Nanobody design against a uroporphyrinogen III synthase domain protein

The target was a tetrapyrrole biosynthesis uroporphyrinogen III synthase domain-containing protein from Pseudomonadota.

Target sequence: MVLPPAVIIHGARDAKAALAPGLPVTLISAPGAALYAGCLWWASLLSAVGFTGPAFLDCGDAPGRALEALRLGLTGLILTSPPDLHGAVARVADKNVVILRTAPTALDMADPVALRALSGWLGG

Starting nanobody, numbered sequentially along the chain: QVQLQESGGGLVQPGGSLRLSCAASGFDLDDYILSWVRQAPGEGREWVSSIFGGSVLTYYADSVKGRFTIARDNVKNTLYLLMDSLKSDDTAVYYCARADEDGASESWGQGTQVTVSS

Co-folded model of the target and the binder:
């Protein structure tokens, strides 16, 4: 695995569950979460659980939400806008920021089987 | 066409240092996620560190934080792992790997052996 296995989380309960095994993990928000939950919500969530690993907020196809996230100091985003709009946002980003074009394959903590699958998913 | 060639491994005393290199060809480092992954004898692969090709954002496994540094040289198209304060537990084959930004289409090198022995 080039990055730690990715897990979609929907709130602090999901984040704590994903972190409980103590194995490397990448946290990502649900698709479009920047639009309906907000960029500040994601920043606050990561801070509340003390997570400093790879984390990405999904901004859907909304470059305005990606720019808002950058202003709030978020460093990991997903933006599925067409290449020219994605590039325009990336050019204004600080050099410590990553803006992915597509979400990594992830285990979704909303899936009923997720808790059973989690250790195998994270351990490889 | 895509190739990753690791070098710089060897035998070192505990507390010693090594610099691993990964020469990349057939692609630009800036376009990919780049990682070091290691495998000790009889063990599964263990993620060590990643750097995102278009940024300086880096991540490390807890087992190596403060001792290892991932870096890249875009002019030489080469990824590095600077290893300090080496321990016997760091003994492994070290692989350089790349993936698309979404984690897809992984490419791997052949590996370089690091042995830490007192």
């Amino acid at each position: 695995m080039v990055l730690p296995p990715a897990v979609i989380i929907h709130g602090a309960r999901d984040a704590k569950a994903a972190l409980a095994p103590g194995l490397p993990v990448t946290l990502i928000s649900a698709p479009g979460a920047a639009l309906y939950a907000g960029c500040l919500w994601w920043a606050s969530l990561l801070s509340a659980v003390g997570f400093t690993g790879p984390a990405f907020l999904d901004c859907g196809d909304a470059p305005g939400r990606a720019l808002e996230a950058l202003r709030l100091g978020l460093t990991g985003l997903i933006l599925t806008s067409p290449p020219d709009l994605h590039g325009a946002v990336a050019r204004v980003a600080d050099k410590n920021v990553v803006i992915l074009r597509t979400a990594p394959t992830a285990l979704d903590m909303a899936d009923p089987v997720a808790l059973r699958a989690l250790s195998g998913w994270l351990g490889g | 066409q895509v190739q990753l060639q690791e070098s710089g491994g060897g035998l070192v005393q505990p507390g010693g240092s090594l610099r691993l290199s990964c020469a990349a060809s057939g692609f630009d480092l800036d376009d990919y996620i780049l990682s070091w992954v290691r495998q000790a004898p009889g063990e599964g692969r263990e993620w060590v560190s990643s750097i995102f090709g278009g940024s300086v954002l880096t991540y490390y496994a807890d087992s190596v934080k403060g001792r290892f540094t991932i870096a890249r040289d875009n002019v030489k198209n080469t990824l590095y792992l600077l290893m300090d304060s080496l321990k016997s537990d760091d003994t492994a084959v070290y692989y350089c790997a790349r993936a698309d930004e979404d984690g897809a289409s992984e490419s791997w090198g052949q590996g370089t052996q690091v042995t830490v022995s007192s």

All structures and binding outcomes described here were predicted by computation, and none was measured.

The first round tested E106S in the binder's CDR3, where the glutamate lay against target V2 and hydrogen-bonded to its backbone. The swap reduced predicted affinity, and the starting nanobody remained the working design. The variant could not be placed reliably on the target, but serine was probably too short to preserve the bond.

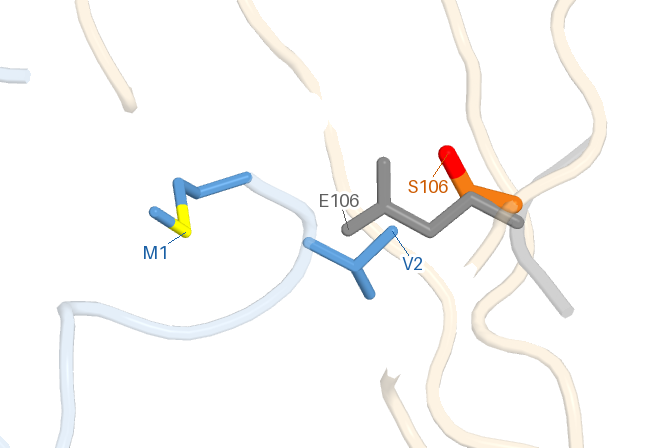
E106S overlaid on the earlier pose near target M1 and V2, with the old side chain gray, the new one orange and target residues blue. The close-ups each come from a single predicted structure, whose polar contacts are dashed; the discussion ignores those that don't recur across predictions.

The second round combined S35Y+A99Y+D102N. Binder S35 and A99 touched target V2, with S35 also bonding to its backbone, while binder D102 hydrogen-bonded to target T102. Predicted association was strongly disfavored relative to the working design, and the swaps were dropped. No dependable pose emerged. The tyrosines may have crowded V2, although no swap was isolated.

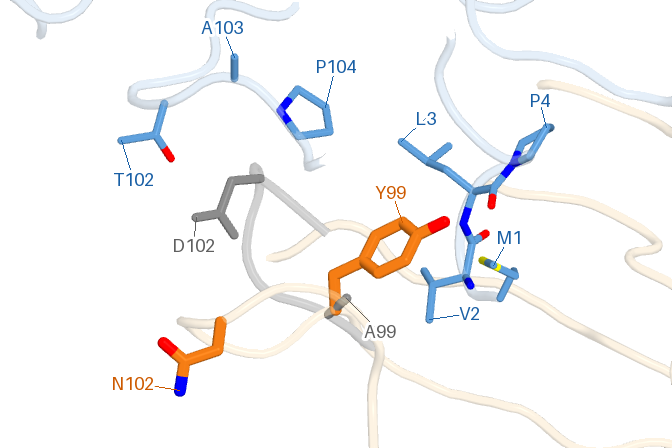
A99Y+D102N overlaid on the earlier pose near target M1 to P4 and T102 to P104.

In the third round, S55L+E106D replaced a CDR2 serine that touched target N96 and the glutamate bonded to target V2. The modelled hold was much looser, and neither swap was kept. The binding geometry was uncertain. Aspartate retains the charge with less reach, which might have mattered, but the leucine could equally have been responsible.

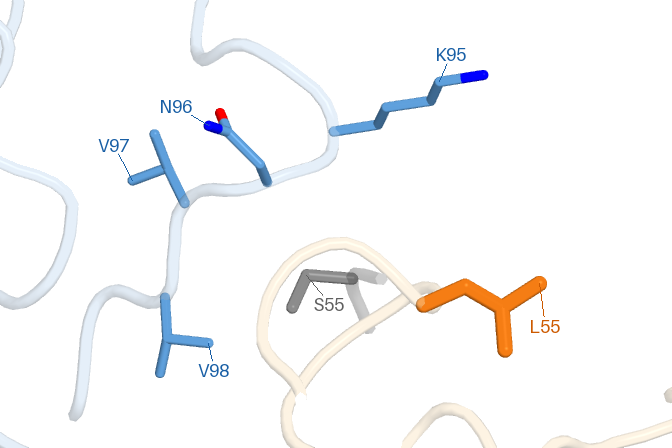
S55L overlaid on the earlier pose near target K95 to V98.

The fourth round tried F52L+L57Y+E106K. Binder F52 rested on target L3, F56 and V98, binder L57 on target N96 and V98, and binder E106 on target V2. Carrying these swaps, the binder was severely impaired in predicted binding and was set aside. Without a credible pose, disturbed hydrophobic packing and the charge reversal were both possible causes.

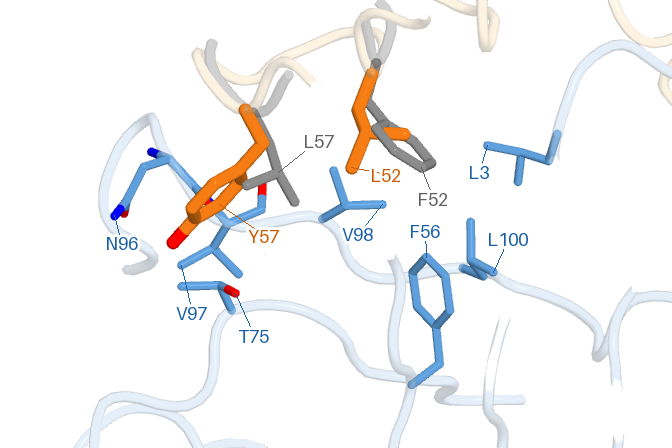
F52L+L57Y overlaid on the earlier pose near target L3, F56, T75, N96 and V98.

The fifth round, Y59V+D102V, removed a CDR2 ring lying on target G53 and P54 and the aspartate bonded to target T102. The pair lowered predicted affinity and was discarded. The new contacts could not be established, though valine offers neither a broad flat face nor a hydrogen-bonding side chain.

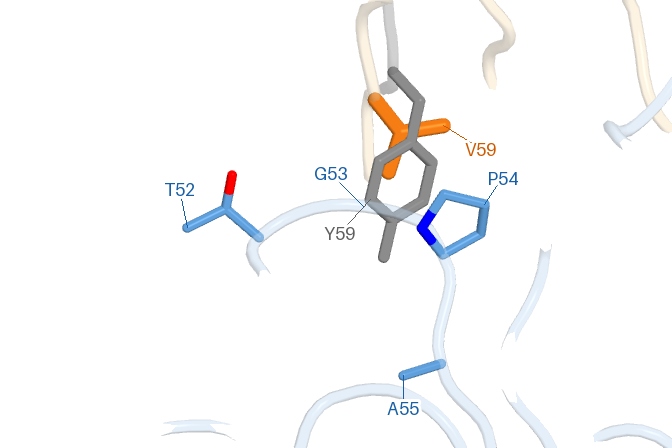
Y59V beside target T52, G53, P54 and A55.

The sixth round made S50G+V56P+Y59F in CDR2. Binder S50 bonded to the backbone of target V2, and binder Y59 covered target G53 and P54. Binder V56 touched target K95 and N96 and bonded to K95 backbone to backbone. Association was predicted to be disfavored, so the working design stood. No pose was trustworthy. Proline may have distorted the backbone pairing, but the other swaps each removed a hydroxyl as well.

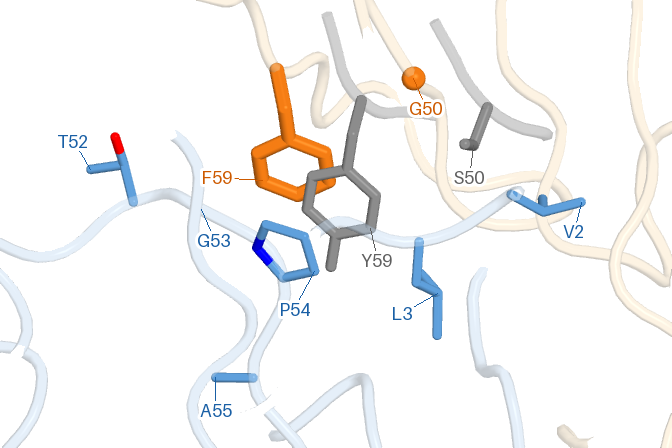
S50G+Y59F beside target V2, L3 and T52 to A55.

The seventh round introduced D30S+E101Y+G103Q. Binder E101 in CDR3 touched target L100, whereas binder D30 and G103 had no lasting contact. The computed hold tightened, and this variant became the working design. Binder Y101 still met L100, Q103 reached target L3 and binder W108 gained contact with target M1, while S30 stayed clear. An aromatic ring plausibly suited the leucine better than a carboxylate, though this round could not apportion credit.

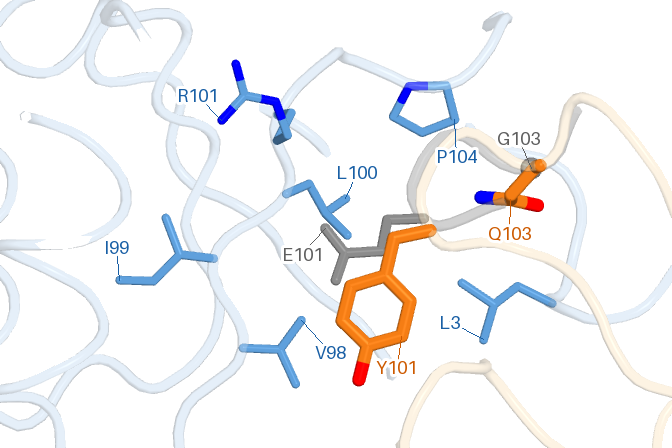
E101Y+G103Q beside target L3, V98 to R101, and P104.

The eighth round applied Y101E+Q103G+A104G. Binder Y101 and Q103 touched target L100 and L3, respectively, and binder A104 made no stable contact. With these swaps the binder was impaired in predicted binding, and they were not retained. E101 still touched L100, but neither glycine engaged the target. This suggested that the previous gain lay in CDR3, although A104G confounded the comparison.

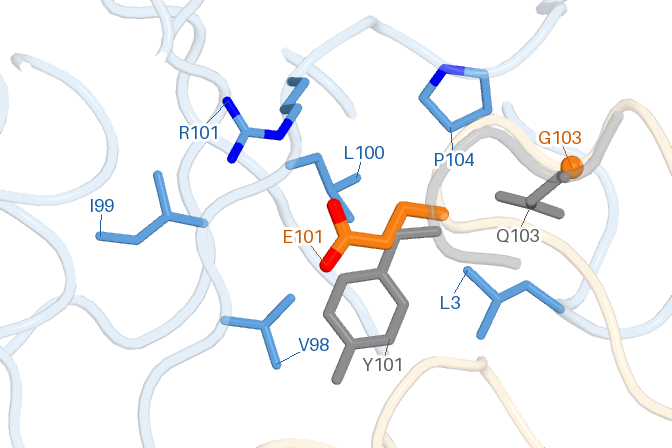
Y101E+Q103G beside target L3, V98 to R101, and P104.

The ninth round tested V56D, at the valine that touched target K95 and N96. The swap enhanced predicted affinity and was carried forward. D56 kept the backbone bond and contact with K95 but no longer rested on N96. A negative charge near the lysine may have helped, although no salt bridge was seen.

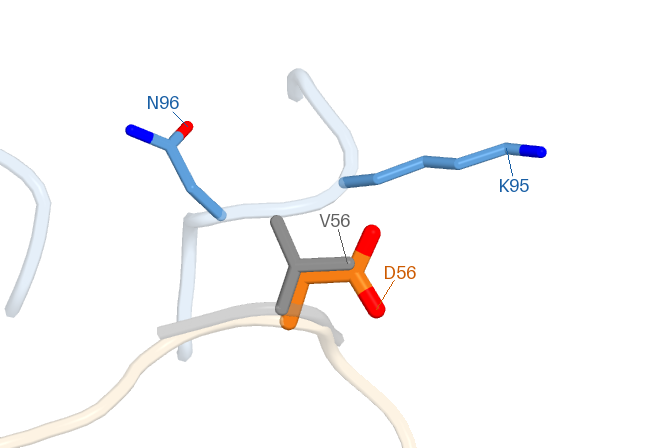
V56D beside target K95 and N96.

The tenth round made R98F+A99Q in CDR3, where R98 only grazed target V2 and A99 sat against it. Modelled association was favored over the working design, and both swaps were adopted. F98 remained marginal, whereas Q99 touched target M1 and V2 and bonded to the V2 backbone. Binder A97 also met V2, and binder E106 bonded to the M1 backbone. In exchange, binder W47 and S50 lost their bonds to V2, and Y101 lost contact with target V98. Glutamine probably suited the exposed backbone of the target's N-terminus, but a contribution from F98 could not be excluded.

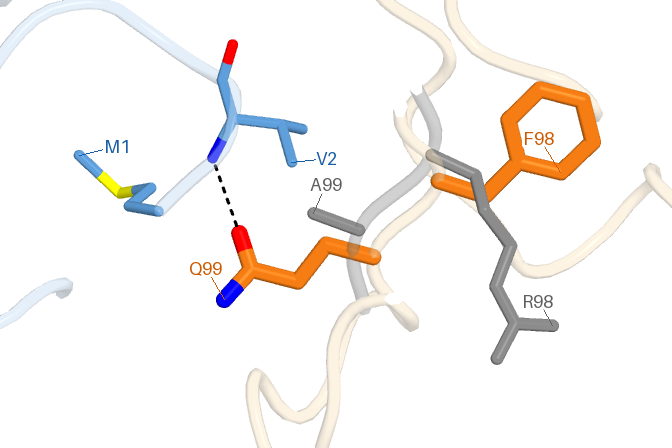
R98F+A99Q beside target M1 and V2.

The eleventh round, Y59I, replaced the ring over target G53 and P54. The predicted hold became far looser, and tyrosine was retained. The complex could not be modelled with confidence. A branched aliphatic group likely failed to reproduce the fit of a flat ring against glycine and proline.

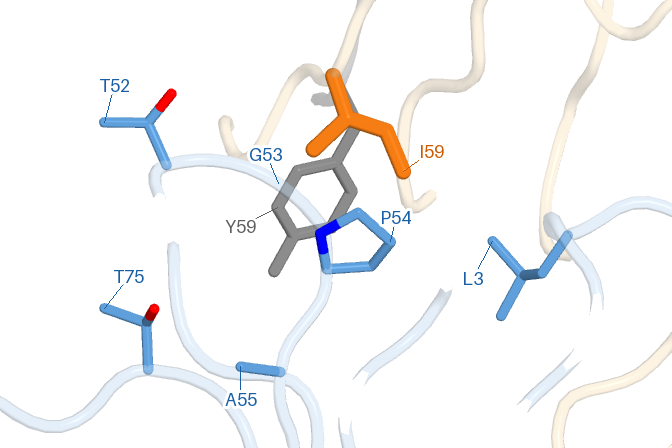
Y59I beside target L3, T52 to A55, and T75.

The twelfth round tried S35T in CDR1, at the serine that touched target V2 and bonded to its backbone. Carrying threonine, the binder was impaired in computed binding, so serine stayed. Both interactions survived, leaving the loss unexplained by the contacts. The site may have had little room for an added methyl group.

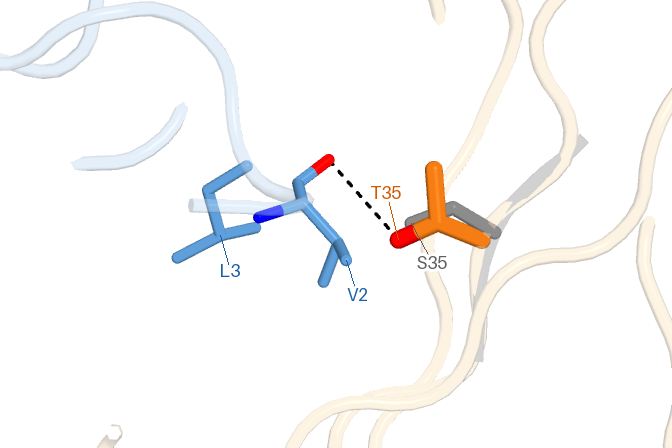
S35T beside target V2 and L3.

The thirteenth round tested I33T, at a CDR1 residue lying against target V2 and L3. The swap was roughly neutral for predicted affinity and was not adopted. T33 kept both contacts, binder D31 gained a salt bridge with target R101, and binder F52 met target F56. Binder K65 lost a bond to target T52, and Q99 lost contact with target M1, so these shifts may have offset each other.

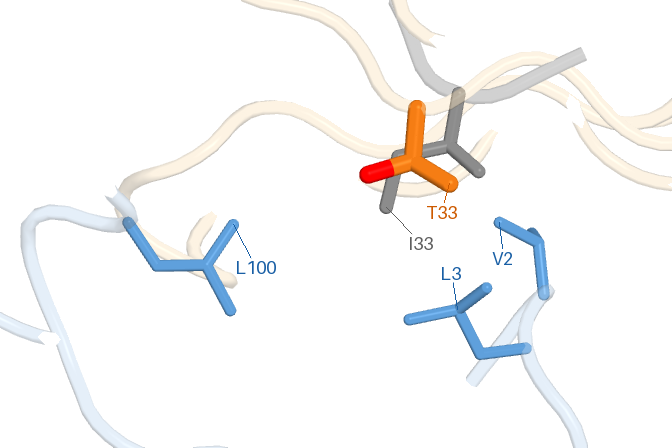
I33T beside target V2, L3 and L100.

The fourteenth round combined D56T+Q99A+Q103G. Binder D56 paired with target K95, Q99 engaged target M1 and V2, and Q103 now only brushed target T102 to P104. Predicted association was disfavored, and the working design was unchanged. T56 added bonds to the backbone of target K95 and N96, and G103 made no steady contact. A99 still touched V2 but lost the bond to it and the M1 contact, while binder W47 and S50 regained their V2 bonds. The new bonds apparently did not compensate for the side chains removed.

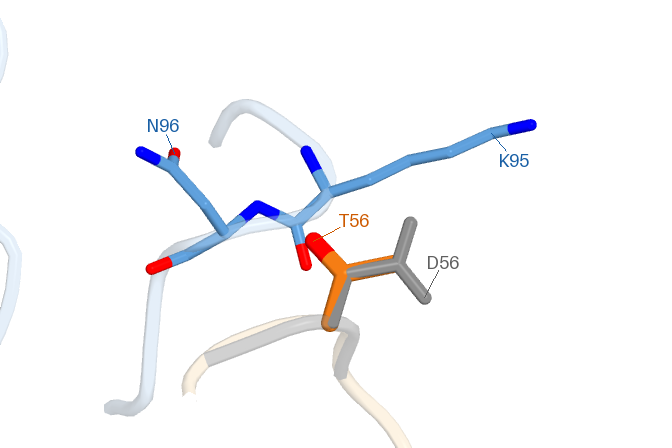
D56T beside target K95 and N96.

The fifteenth round made D100G, at a CDR3 position with no persistent target contact. The modelled hold was tighter, and the swap joined the working design. Glycine made no contact either, but binder D31 formed a salt bridge with target R101 and binder I33 reached target L100. Binder L57, K65 and Q99 lost contacts with target T75, T52 and M1, respectively. The benefit was presumably indirect, through greater loop freedom or the removal of a charge.

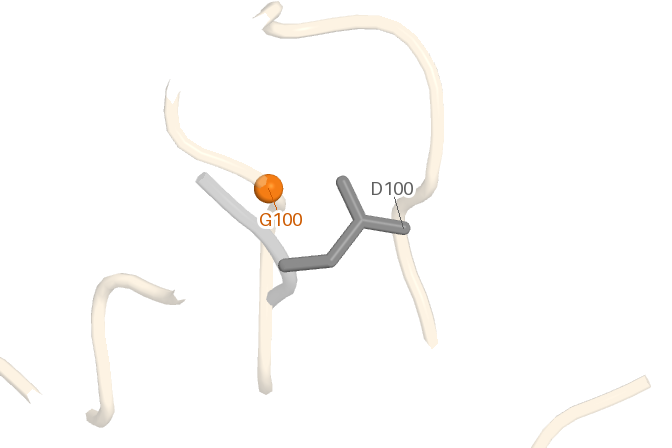
D100G, with no target residue near enough to be drawn.

The sixteenth round tested Y101E alone. By then the tyrosine lay across target V98, L100 and R101, and its backbone bonded to that of target R101 and T102. With glutamate, the binder was greatly impaired in predicted binding, and the swap was rejected. E101 scarcely reached L100, and both the binder's D31 salt bridge and its I33 contact with L100 disappeared. The ring therefore seemed to anchor CDR3 on this hydrophobic strand.

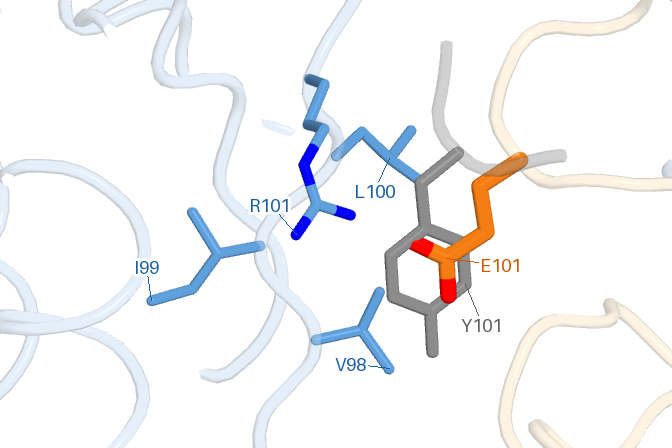
Y101E beside target V98, I99, L100 and R101.

The seventeenth round, Y59H+A97P, changed the tyrosine on target G53 and P54 and the alanine against target V2. The pair sharply reduced predicted affinity and was dropped. No reliable pose was obtained. Histidine may have covered the target loop poorly, or proline may have strained the base of CDR3.

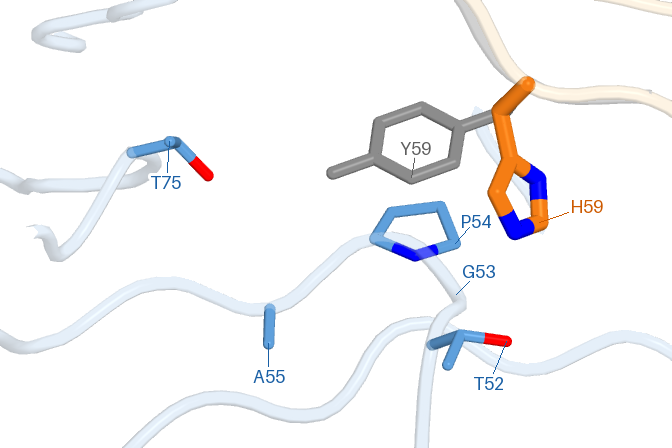
Y59H overlaid on the earlier pose near target T52 to A55 and T75.

The eighteenth round applied S30D+D56T+Q99A. Binder S30 had no regular partner, while D56 and Q99 bonded to the backbone of target K95 and V2, respectively. Computed association was disfavored, and the swaps were not kept. D30 stayed clear, T56 again added backbone bonds, and binder W47 and S50 bonded to V2. However, A99 lacked the glutamine's bond, and binder D31 and I33 parted from target R101 and L100. The resemblance to the fourteenth round implicated D56T, Q99A or both.

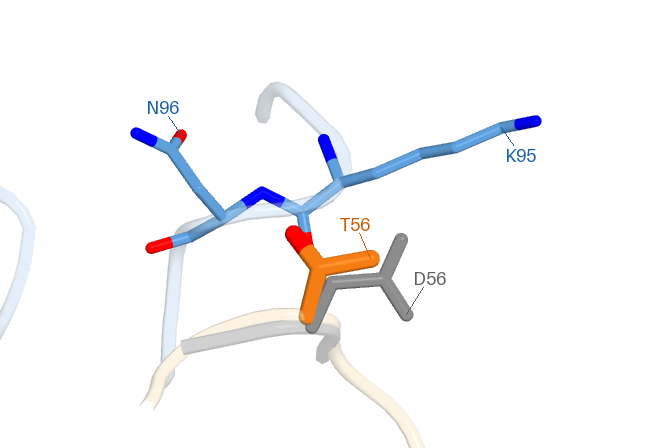
D56T beside target K95 and N96.

The best design overall carried D30S+V56D+R98F+A99Q+D100G+E101Y+G103Q. It was predicted to bind far better than the starting nanobody, with a confidently modelled interface.

Final sequence: QVQLQESGGGLVQPGGSLRLSCAASGFDLSDYILSWVRQAPGEGREWVSSIFGGSDLTYYADSVKGRFTIARDNVKNTLYLLMDSLKSDDTAVYYCAFQGYDQASESWGQGTQVTVSS

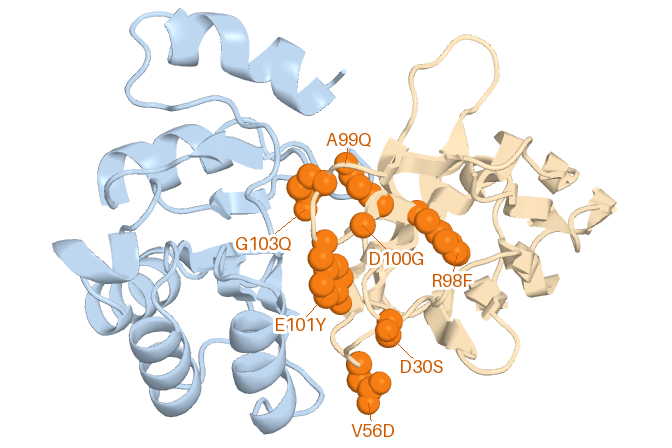
The whole final complex, with the target pale blue, the binder pale orange and side chains that differ from the start as orange spheres.

Taken together, the predictions favored a binder that surrounded the target's N-terminus with polar groups able to reach its backbone. These were a small serine at binder position 35, a long glutamate at 106 and a glutamine at 99, the last adopted only alongside F98. Elsewhere they favored aromatic faces, with binder Y101 on target V98, L100 and R101, and binder Y59 on target G53 and P54. Binder F52 and L57 supplied further hydrophobic contact but were never varied alone. Aspartate was preferred to valine at binder position 56, beside target K95, and glycine to aspartate at 100, while position 33 tolerated threonine. The changes to avoid, by these predictions, were enlarging binder S35, shortening E106, replacing Y59 and putting glutamate in place of Y101.